A largely helical surface rich in charged side chains poses a problem for a binder, which must pay for the water it displaces while finding enough nonpolar surface to grip. Such a site, with lysines, arginines and aspartates interspersed with small and hydrophobic residues, was presented to a nanobody by a putative transcriptional regulator from the TACK group of archaea. All structures here were computed, and every effect on binding was judged from those models rather than measured.

Target sequence: MARRRSRLQIYLDVLKVVASGVHKPTQIMYKCNLSWVPLKEILNSLVDRDLIRVREVGKRRVYEITEKGWNVIRYFDRAFKEMGKLIYVSAK

Starting nanobody: QVQLQESGGGLVQAGGSLRLSCAASGRGLHIFGEGWFRKAPGKEREFVAAIILRFDILYYADSVKGRFAFSRDNAKNTVYLQMNSLKPEDTAVYYCVATDGFEGPPSFESAYEYWGQGTQVTVSS

Folding the sequences together gives this model.
Amino acid sequence: MARRRSRLQIYLDVLKVVASGVHKPTQIMYKCNLSWVPLKEILNSLVDRDLIRVREVGKRRVYEITEKGWNVIRYFDRAFKEMGKLIYVSAK
Amino acid sequence: QVQLQESGGGLVQAGGSLRLSCAASGRGLHIFGEGWFRKAPGKEREFVAAIILRFDILYYADSVKGRFAFSRDNAKNTVYLQMNSLKPEDTAVYYCVATDGFEGPPSFESAYEYWGQGTQVTVSS
């Protein structure tokens, strides 16, 4: 029934959840249906690419979307929409 | 192309409740987010509530938080706005909105491509 998410889709889910205003890693883990180790790896990769940023709030690390991260989301969403239009129209 | 059909508006006394419904139809699309805006006479259109469906993330305007509740029937592609403890200032035309992609913050009008016709909610003293 349900397919496993591709690695790309998992990265985009994490990015979108952070862009949605979910800043705490435990909440990101829950919303993205990920375990801790994979989530930490994804968060570190996204920070390294400046798609999200980390801030220290007390002893907590919180994550926020960057402008570059927003642009990546919009780019992929627009590409997926255009490819969907092509596939749908061509089937007719 | 998504079509949105609101229902459930009407006249209610202050302190009462209403449930708005918004049914989405069209090709089998992936709706990313849905929400509600409202326009009262003499006021700017304002954000009420939204959901990002994939992640089940809910947003509420401060003015409705604790009184309004968002829910969804996935099988019917229908979202509901339960409005409790209604006040005269909630009087407005309520618009259902939707997007098939993440265009920006859910409280911004520009985040939504699709807009319903609106349903009138009137709350009397």

Residues were numbered sequentially along each chain, without an antibody numbering scheme. Each candidate was compared with the parent sequence, the best design up to that point.

## Gly101 to Tyr

Gly101, in the binder's CDR3 loop, only grazed the target's Asp77 and Lys81. Its replacement by Tyr brought a large decrease in predicted binding. The candidate could not be placed reliably on the target, possibly because the loop had no room for a ring.

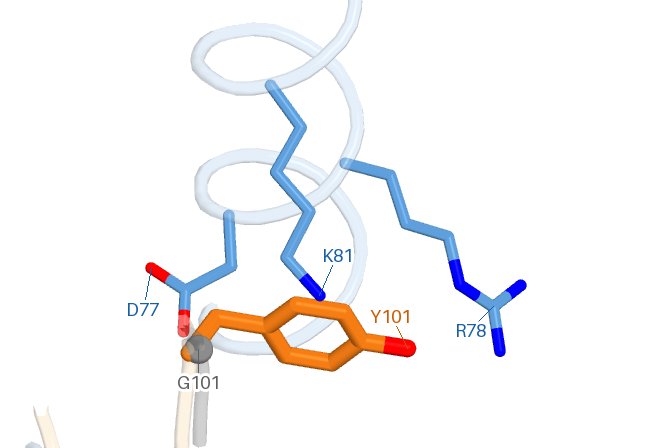
Gly101 to Tyr overlaid on the parent's pose near target Asp77, Arg78 and Lys81, with the old side chain gray, the new one orange and target residues blue. These views use one predicted model apiece and draw its polar contacts as dashes; the text follows the consensus of the predictions, so the two can differ.

## Asp56 to Glu

Asp56, in CDR2, made a backbone hydrogen bond to the target's Lys31 and was lengthened to Glu. Of parent and candidate, neither was clearly the better predicted binder, and Asp was kept. The bond persisted, as suited a contact made through the main chain.

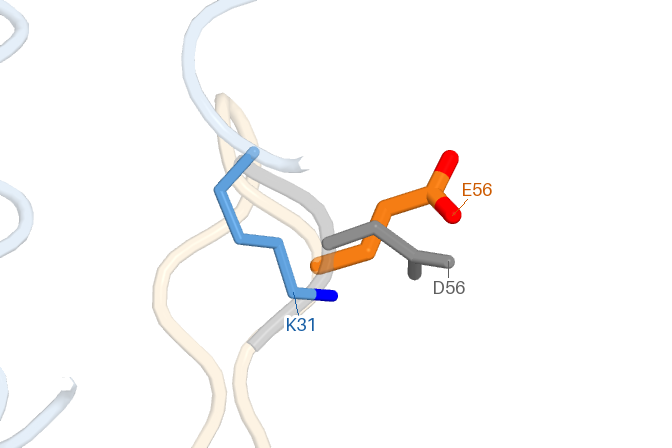
Asp56 to Glu beside target Lys31.

## Phe55 to Lys

Phe55, in CDR2, lay against the target's Asp13, Lys16 and Val17, with a backbone hydrogen bond to Lys31. With Lys in its place, modelled affinity appeared far lower, and no dependable pose emerged. Although Asp13 offered an opposite charge, the patch probably needed a broad nonpolar face to cover Val17 and the hydrocarbon stem of Lys16.

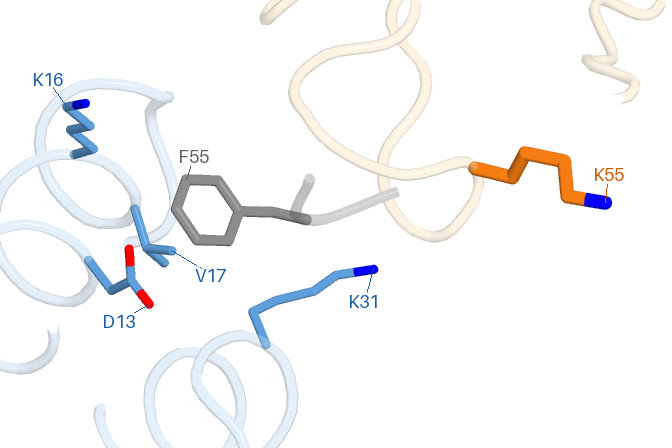
Phe55 to Lys overlaid on the parent's pose near target Asp13, Lys16, Val17 and Lys31.

## Tyr59 to Pro

Tyr59, in CDR2, rested on the target's Ser20 and hydrogen-bonded to its backbone. The Pro candidate was expected to lose affinity. Pro made no lasting contact, and although the binder's Ile57 settled onto Val17 and Ser20, the Phe32 contact with Lys16 and the Phe55 bond to Lys31 disappeared. Removing the phenol seemed to unsettle neighbouring loops.

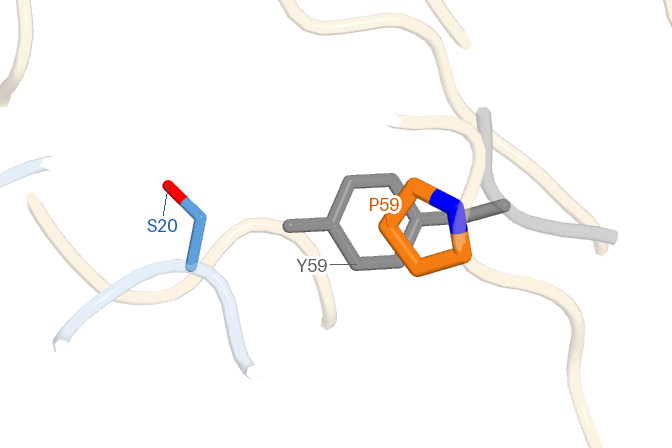
Tyr59 to Pro beside target Ser20.

## Gly101 to His

The binder's Gly101, at the fringe of the target's Asp77 and Lys81, was changed to His. Predicted binding went down. His packed against Asp77, but the adjacent Phe102 lost touch with the target's Ser20, suggesting that the loop had shifted to admit it.

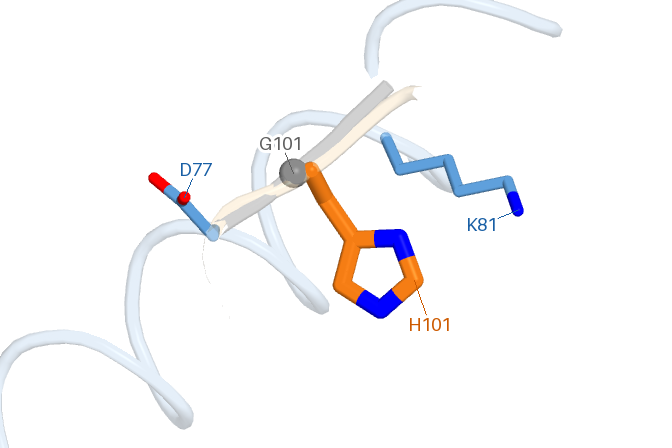
Gly101 to His beside target Asp77 and Lys81.

## Gly101 to Trp

The same glycine, with its faint contacts to Asp77 and Lys81, was replaced by Trp. The computed change in binding was a large decrease, with no credible pose. Crowding against the target helix was again a plausible cause.

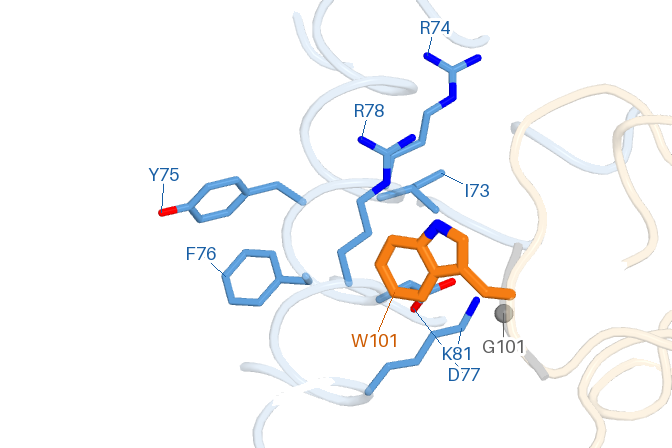
Gly101 to Trp overlaid on the parent's pose along target Ile73 to Lys81.

## Ile52 to Asn

Ile52, in CDR2, packed against the target's Ser20 and was replaced by Asn. Of the two sequences, the parent was by far the better predicted binder. The candidate's placement was uncertain; an amide of similar size apparently could not substitute for branched hydrocarbon.

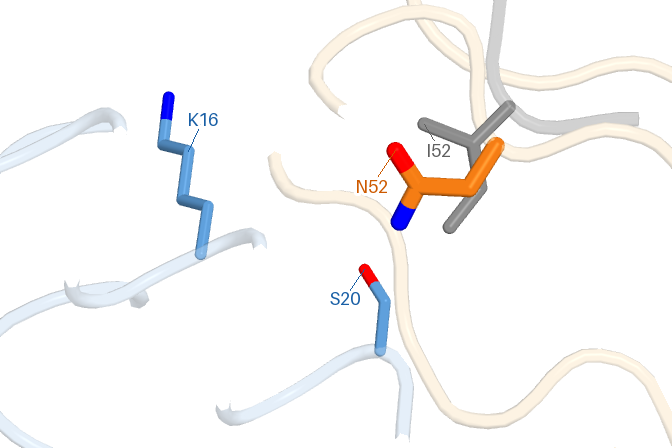
Ile52 to Asn overlaid on the parent's pose near target Lys16 and Ser20.

## Asp100 to Glu

Asp100, in CDR3, packed on the target's Lys81 and formed a salt bridge with it. With Glu there, modelled affinity appeared higher, and this candidate became the parent sequence. Glu100 kept the negative charge but only brushed Lys81, so its own contacts did not explain the gain.

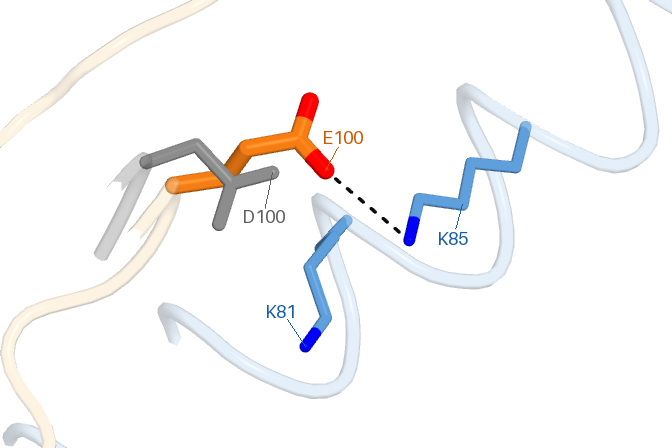
Asp100 to Glu beside target Lys81 and Lys85.

## Gly101 to Asp

In the new parent, Gly101 lightly touched only the target's Asp77. The Asp candidate was expected to lose much affinity, and it had no reliable pose. Repulsion from Asp77 may have contributed, but the losses with all four replacements pointed to a need for glycine's small size or backbone freedom.

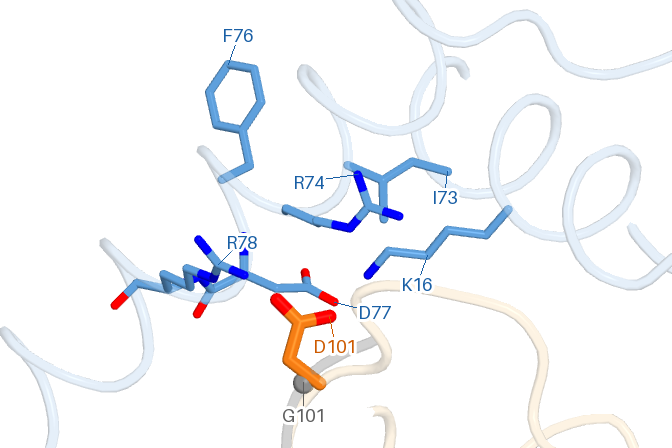
Gly101 to Asp overlaid on the parent's pose near target residues including Arg74, Asp77 and Arg78.

## Ile52 to Asn with Glu100 present

Ile52, still resting on the target's Ser20, was changed to Asn in this parent too. Predicted binding fell steeply, again without a trustworthy pose. The repetition supported a need for nonpolar packing, even opposite a polar serine.

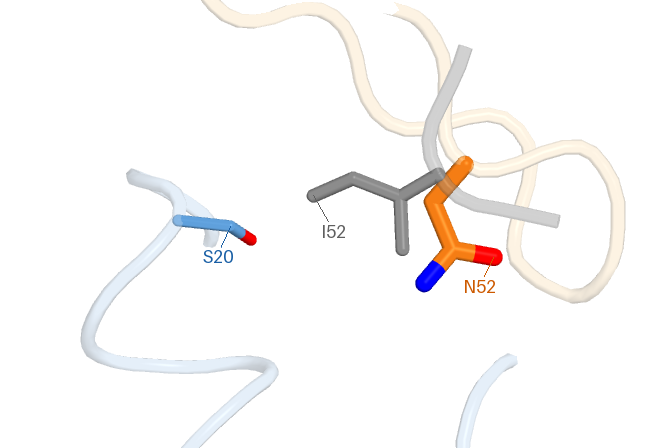
Ile52 to Asn beside target Ser20.

## Glu103 to Lys

Glu103, in CDR3, made a backbone hydrogen bond to the target's Arg74 and a salt bridge to Arg78, having paired with Lys81 in the starting design. Replacement by Lys decreased computed binding. Both interactions vanished, and Lys103 lay near the target's Lys81, where like charges presumably repelled.

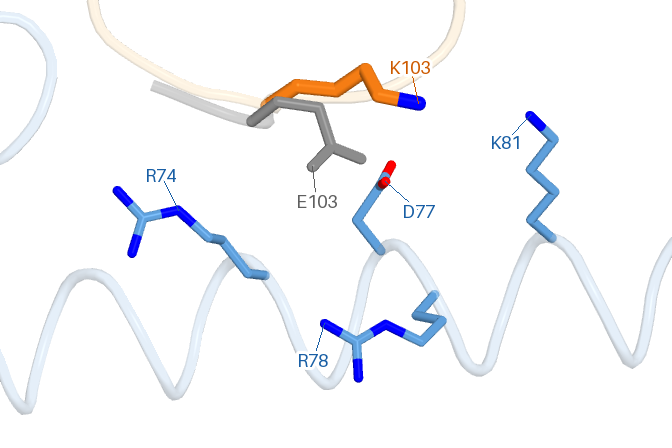
Glu103 to Lys beside target Arg74, Asp77, Arg78 and Lys81.

## Gly28 to Trp

Gly28, in CDR1, made marginal contact with the target's Tyr88 and was replaced by Trp. The candidate was the better predicted binder of the two and became the parent sequence, now carrying Trp28 and Glu100. Trp28 had no persistent target contact. An effect on loop shape was conceivable, but the contacts left the gain unexplained.

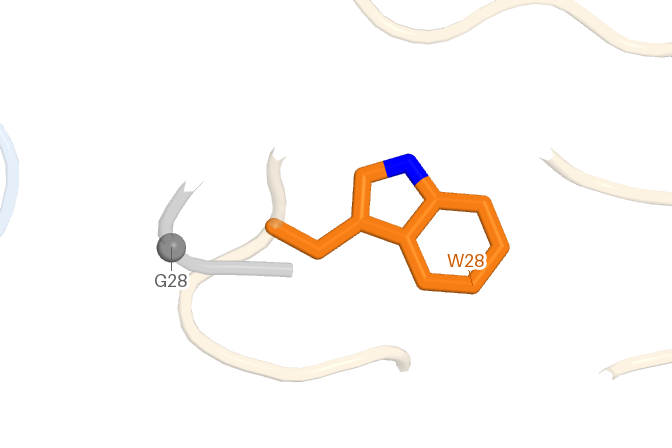
Gly28 to Trp, with no target residue near enough to be drawn.

## Glu103 to Lys with Trp28 present

Glu103, still bonded to the target's Arg74 and Arg78, was changed to Lys in the updated parent. Modelled affinity appeared lower. Lys103 again approached Lys81, while the binder's Ile52 and Phe102 lost their packing on Ser20, and Glu100 lost the packing it had by then acquired on Lys81. The charge mismatch seemed to loosen a wider area.

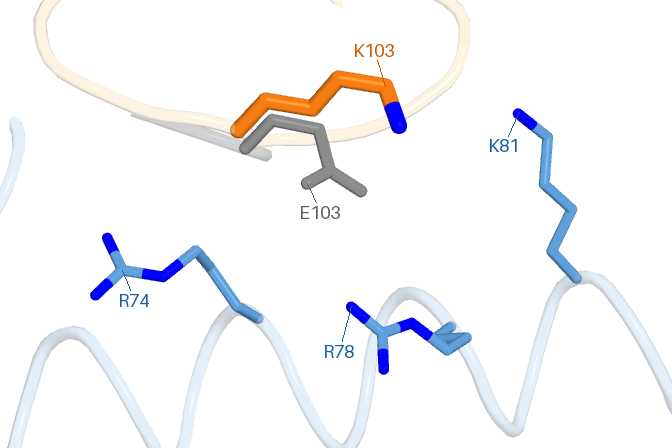
Glu103 to Lys beside target Arg74, Arg78 and Lys81.

## Phe102 to Tyr

Phe102, in CDR3, nestled among the target's Lys16, Ala19, Ser20, Trp70 and Ile73, with a backbone hydrogen bond to Asp77. The Tyr candidate was expected to lose a great deal of affinity. Tyr gained hydrogen bonds to Ser20, including its backbone, but no longer packed on Ala19 or Ser20; Ile52 also left Ser20, and Glu100 left Lys81. Accommodating the hydroxyl probably cost more in close fit than its bonds repaid.

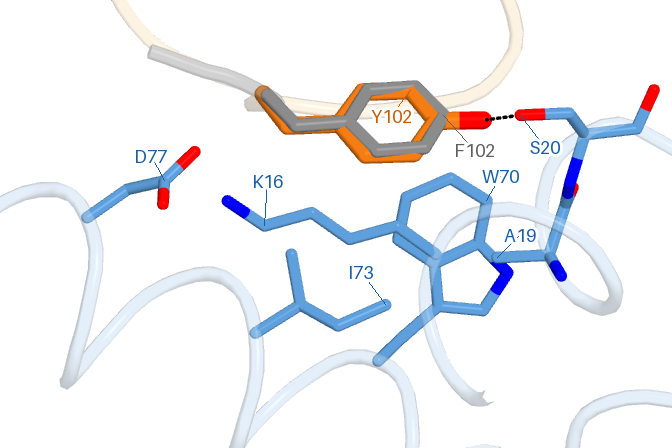
Phe102 to Tyr among target Lys16, Ala19, Ser20, Trp70, Ile73 and Asp77.

## Tyr59 to Leu

The binder's Tyr59, hydrogen-bonded to the backbone of the target's Ser20, was replaced by Leu. Predicted binding dropped sharply. Leu scarcely reached Ser20, and although Ile57 gained contact with Val17, the binder lost the Ile52 packing on Ser20, the Phe55 bond to Lys31 and the Glu100 packing on Lys81. Like Pro, Leu lacked the reach and hydroxyl that apparently steadied CDR2.

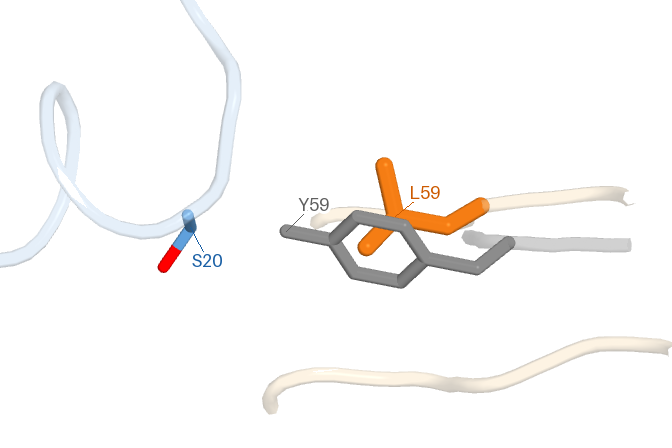
Tyr59 to Leu beside target Ser20.

## Pro105 to Glu

Pro105, in CDR3, lay against the target's Trp70. Replacement by Glu gave a large decrease in computed binding and no convincing pose. Proline rings stack well on indoles and restrain loops, and a flexible carboxylate side chain probably served neither purpose.

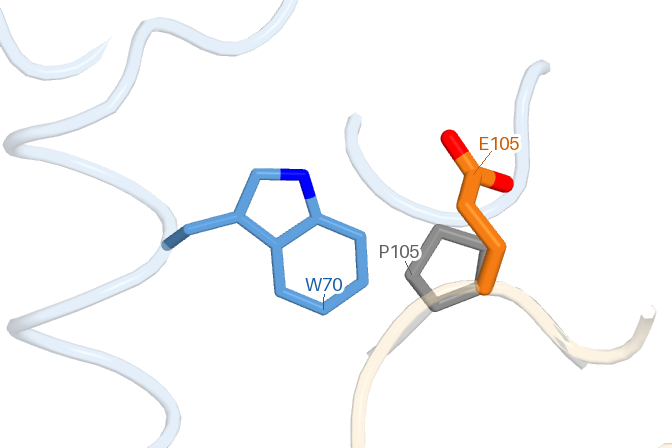
Pro105 to Glu overlaid on the parent's pose near target Trp70.

## Phe102 to Lys

Phe102, seated in the hollow between the target's Ala19, Trp70 and their neighbours, was changed to Lys. The parent was much the better predicted binder. The candidate adopted a different pose, in which Lys102 made only a backbone hydrogen bond to Arg74. A charged group was presumably too costly to bury in the original hollow.

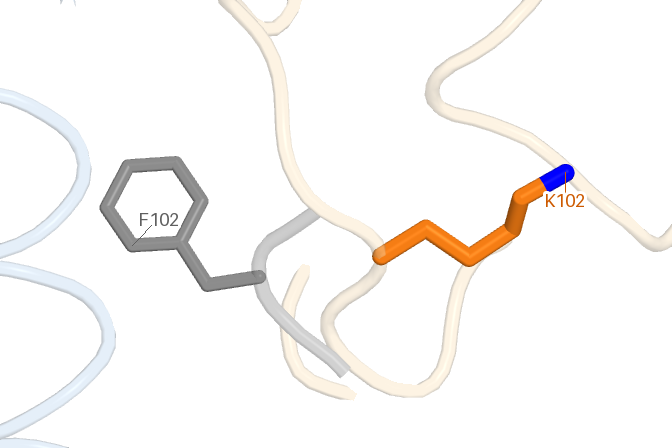
Phe102 to Lys with the parent laid onto the candidate's pose, and no target residue near enough to be drawn.

## Leu29 to Asp

Leu29, in CDR1, had no consistent contact with the target and was replaced by Asp. Modelled affinity appeared far lower, and the candidate's position was uncertain. No lost contact accounted for this, although Leu may have supported the loop's own structure.

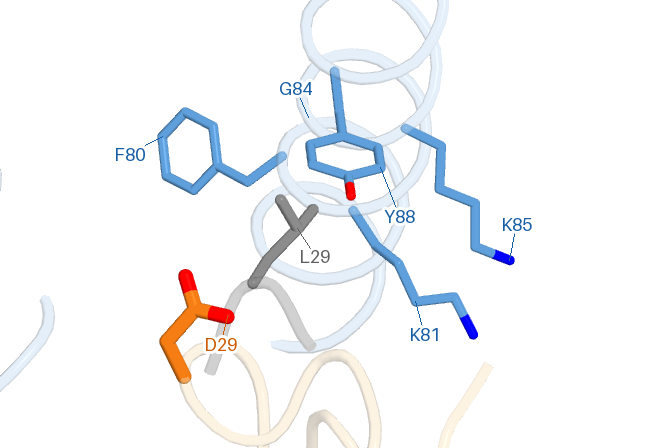
Leu29 to Asp overlaid on the parent's pose near target Phe80, Lys81, Gly84, Lys85 and Tyr88.

## Phe102 to Thr

Phe102, whose ring bridged the target's Lys16, Ala19 and Ser20 to Trp70 and Ile73, was replaced by Thr. The candidate was expected to lose much affinity and yielded no reliable pose. Thr was probably too short and polar to fill that space.

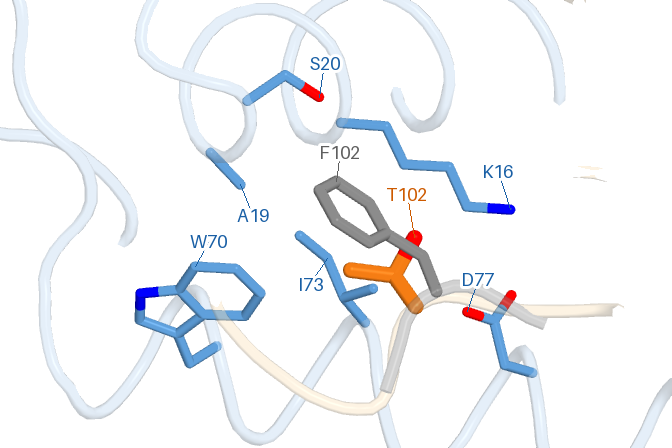
Phe102 to Thr among target Lys16, Ala19, Ser20, Trp70, Ile73 and Asp77.

## The resulting design and the demands of the site

The best design carried Asp100 to Glu and Gly28 to Trp. It had a confidently modelled interface and was predicted to bind far better than the starting nanobody.

Final sequence: QVQLQESGGGLVQAGGSLRLSCAASGRWLHIFGEGWFRKAPGKEREFVAAIILRFDILYYADSVKGRFAFSRDNAKNTVYLQMNSLKPEDTAVYYCVATEGFEGPPSFESAYEYWGQGTQVTVSS

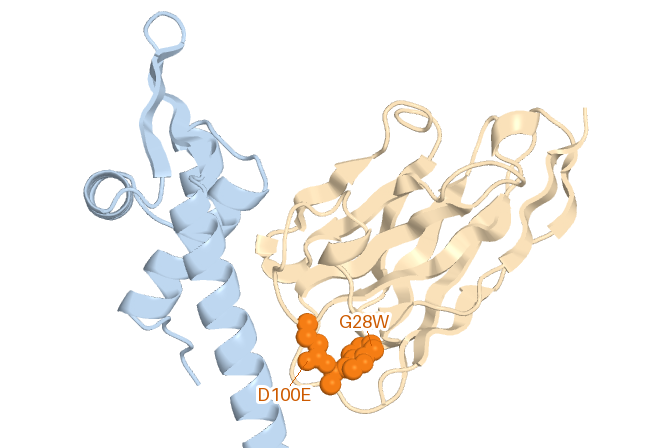
The final complex, with the target pale blue, the binder pale orange and the side chains that differ from the start as orange spheres.

The predictions favored a nonpolar core: the binder's Phe102 in the hollow beside Ala19, Trp70 and Ile73, Phe55 across Lys16 and Val17, Ile52 against Ser20, and Pro105 on Trp70. Every more polar replacement at these positions was heavily penalized, even a single added hydroxyl. Tyr59 was preferred for bonding to the backbone of Ser20, while position 56 accepted either Asp or Glu.

Around that core, the models favored acidic side chains facing the target's Arg78 and Lys81, with Glu preferred to Lys at binder position 103 and to Asp at 100. The binder's Glu113 and Arg54 formed salt bridges to Lys81 and Asp13, respectively, but were never varied. Trp28 was also favored, though without a direct contact to explain it. The changes to avoid, by these predictions, were added bulk or charge at Gly101, a positive charge at 103, an acid in place of Leu29, and any trade of close nonpolar packing for a polar group.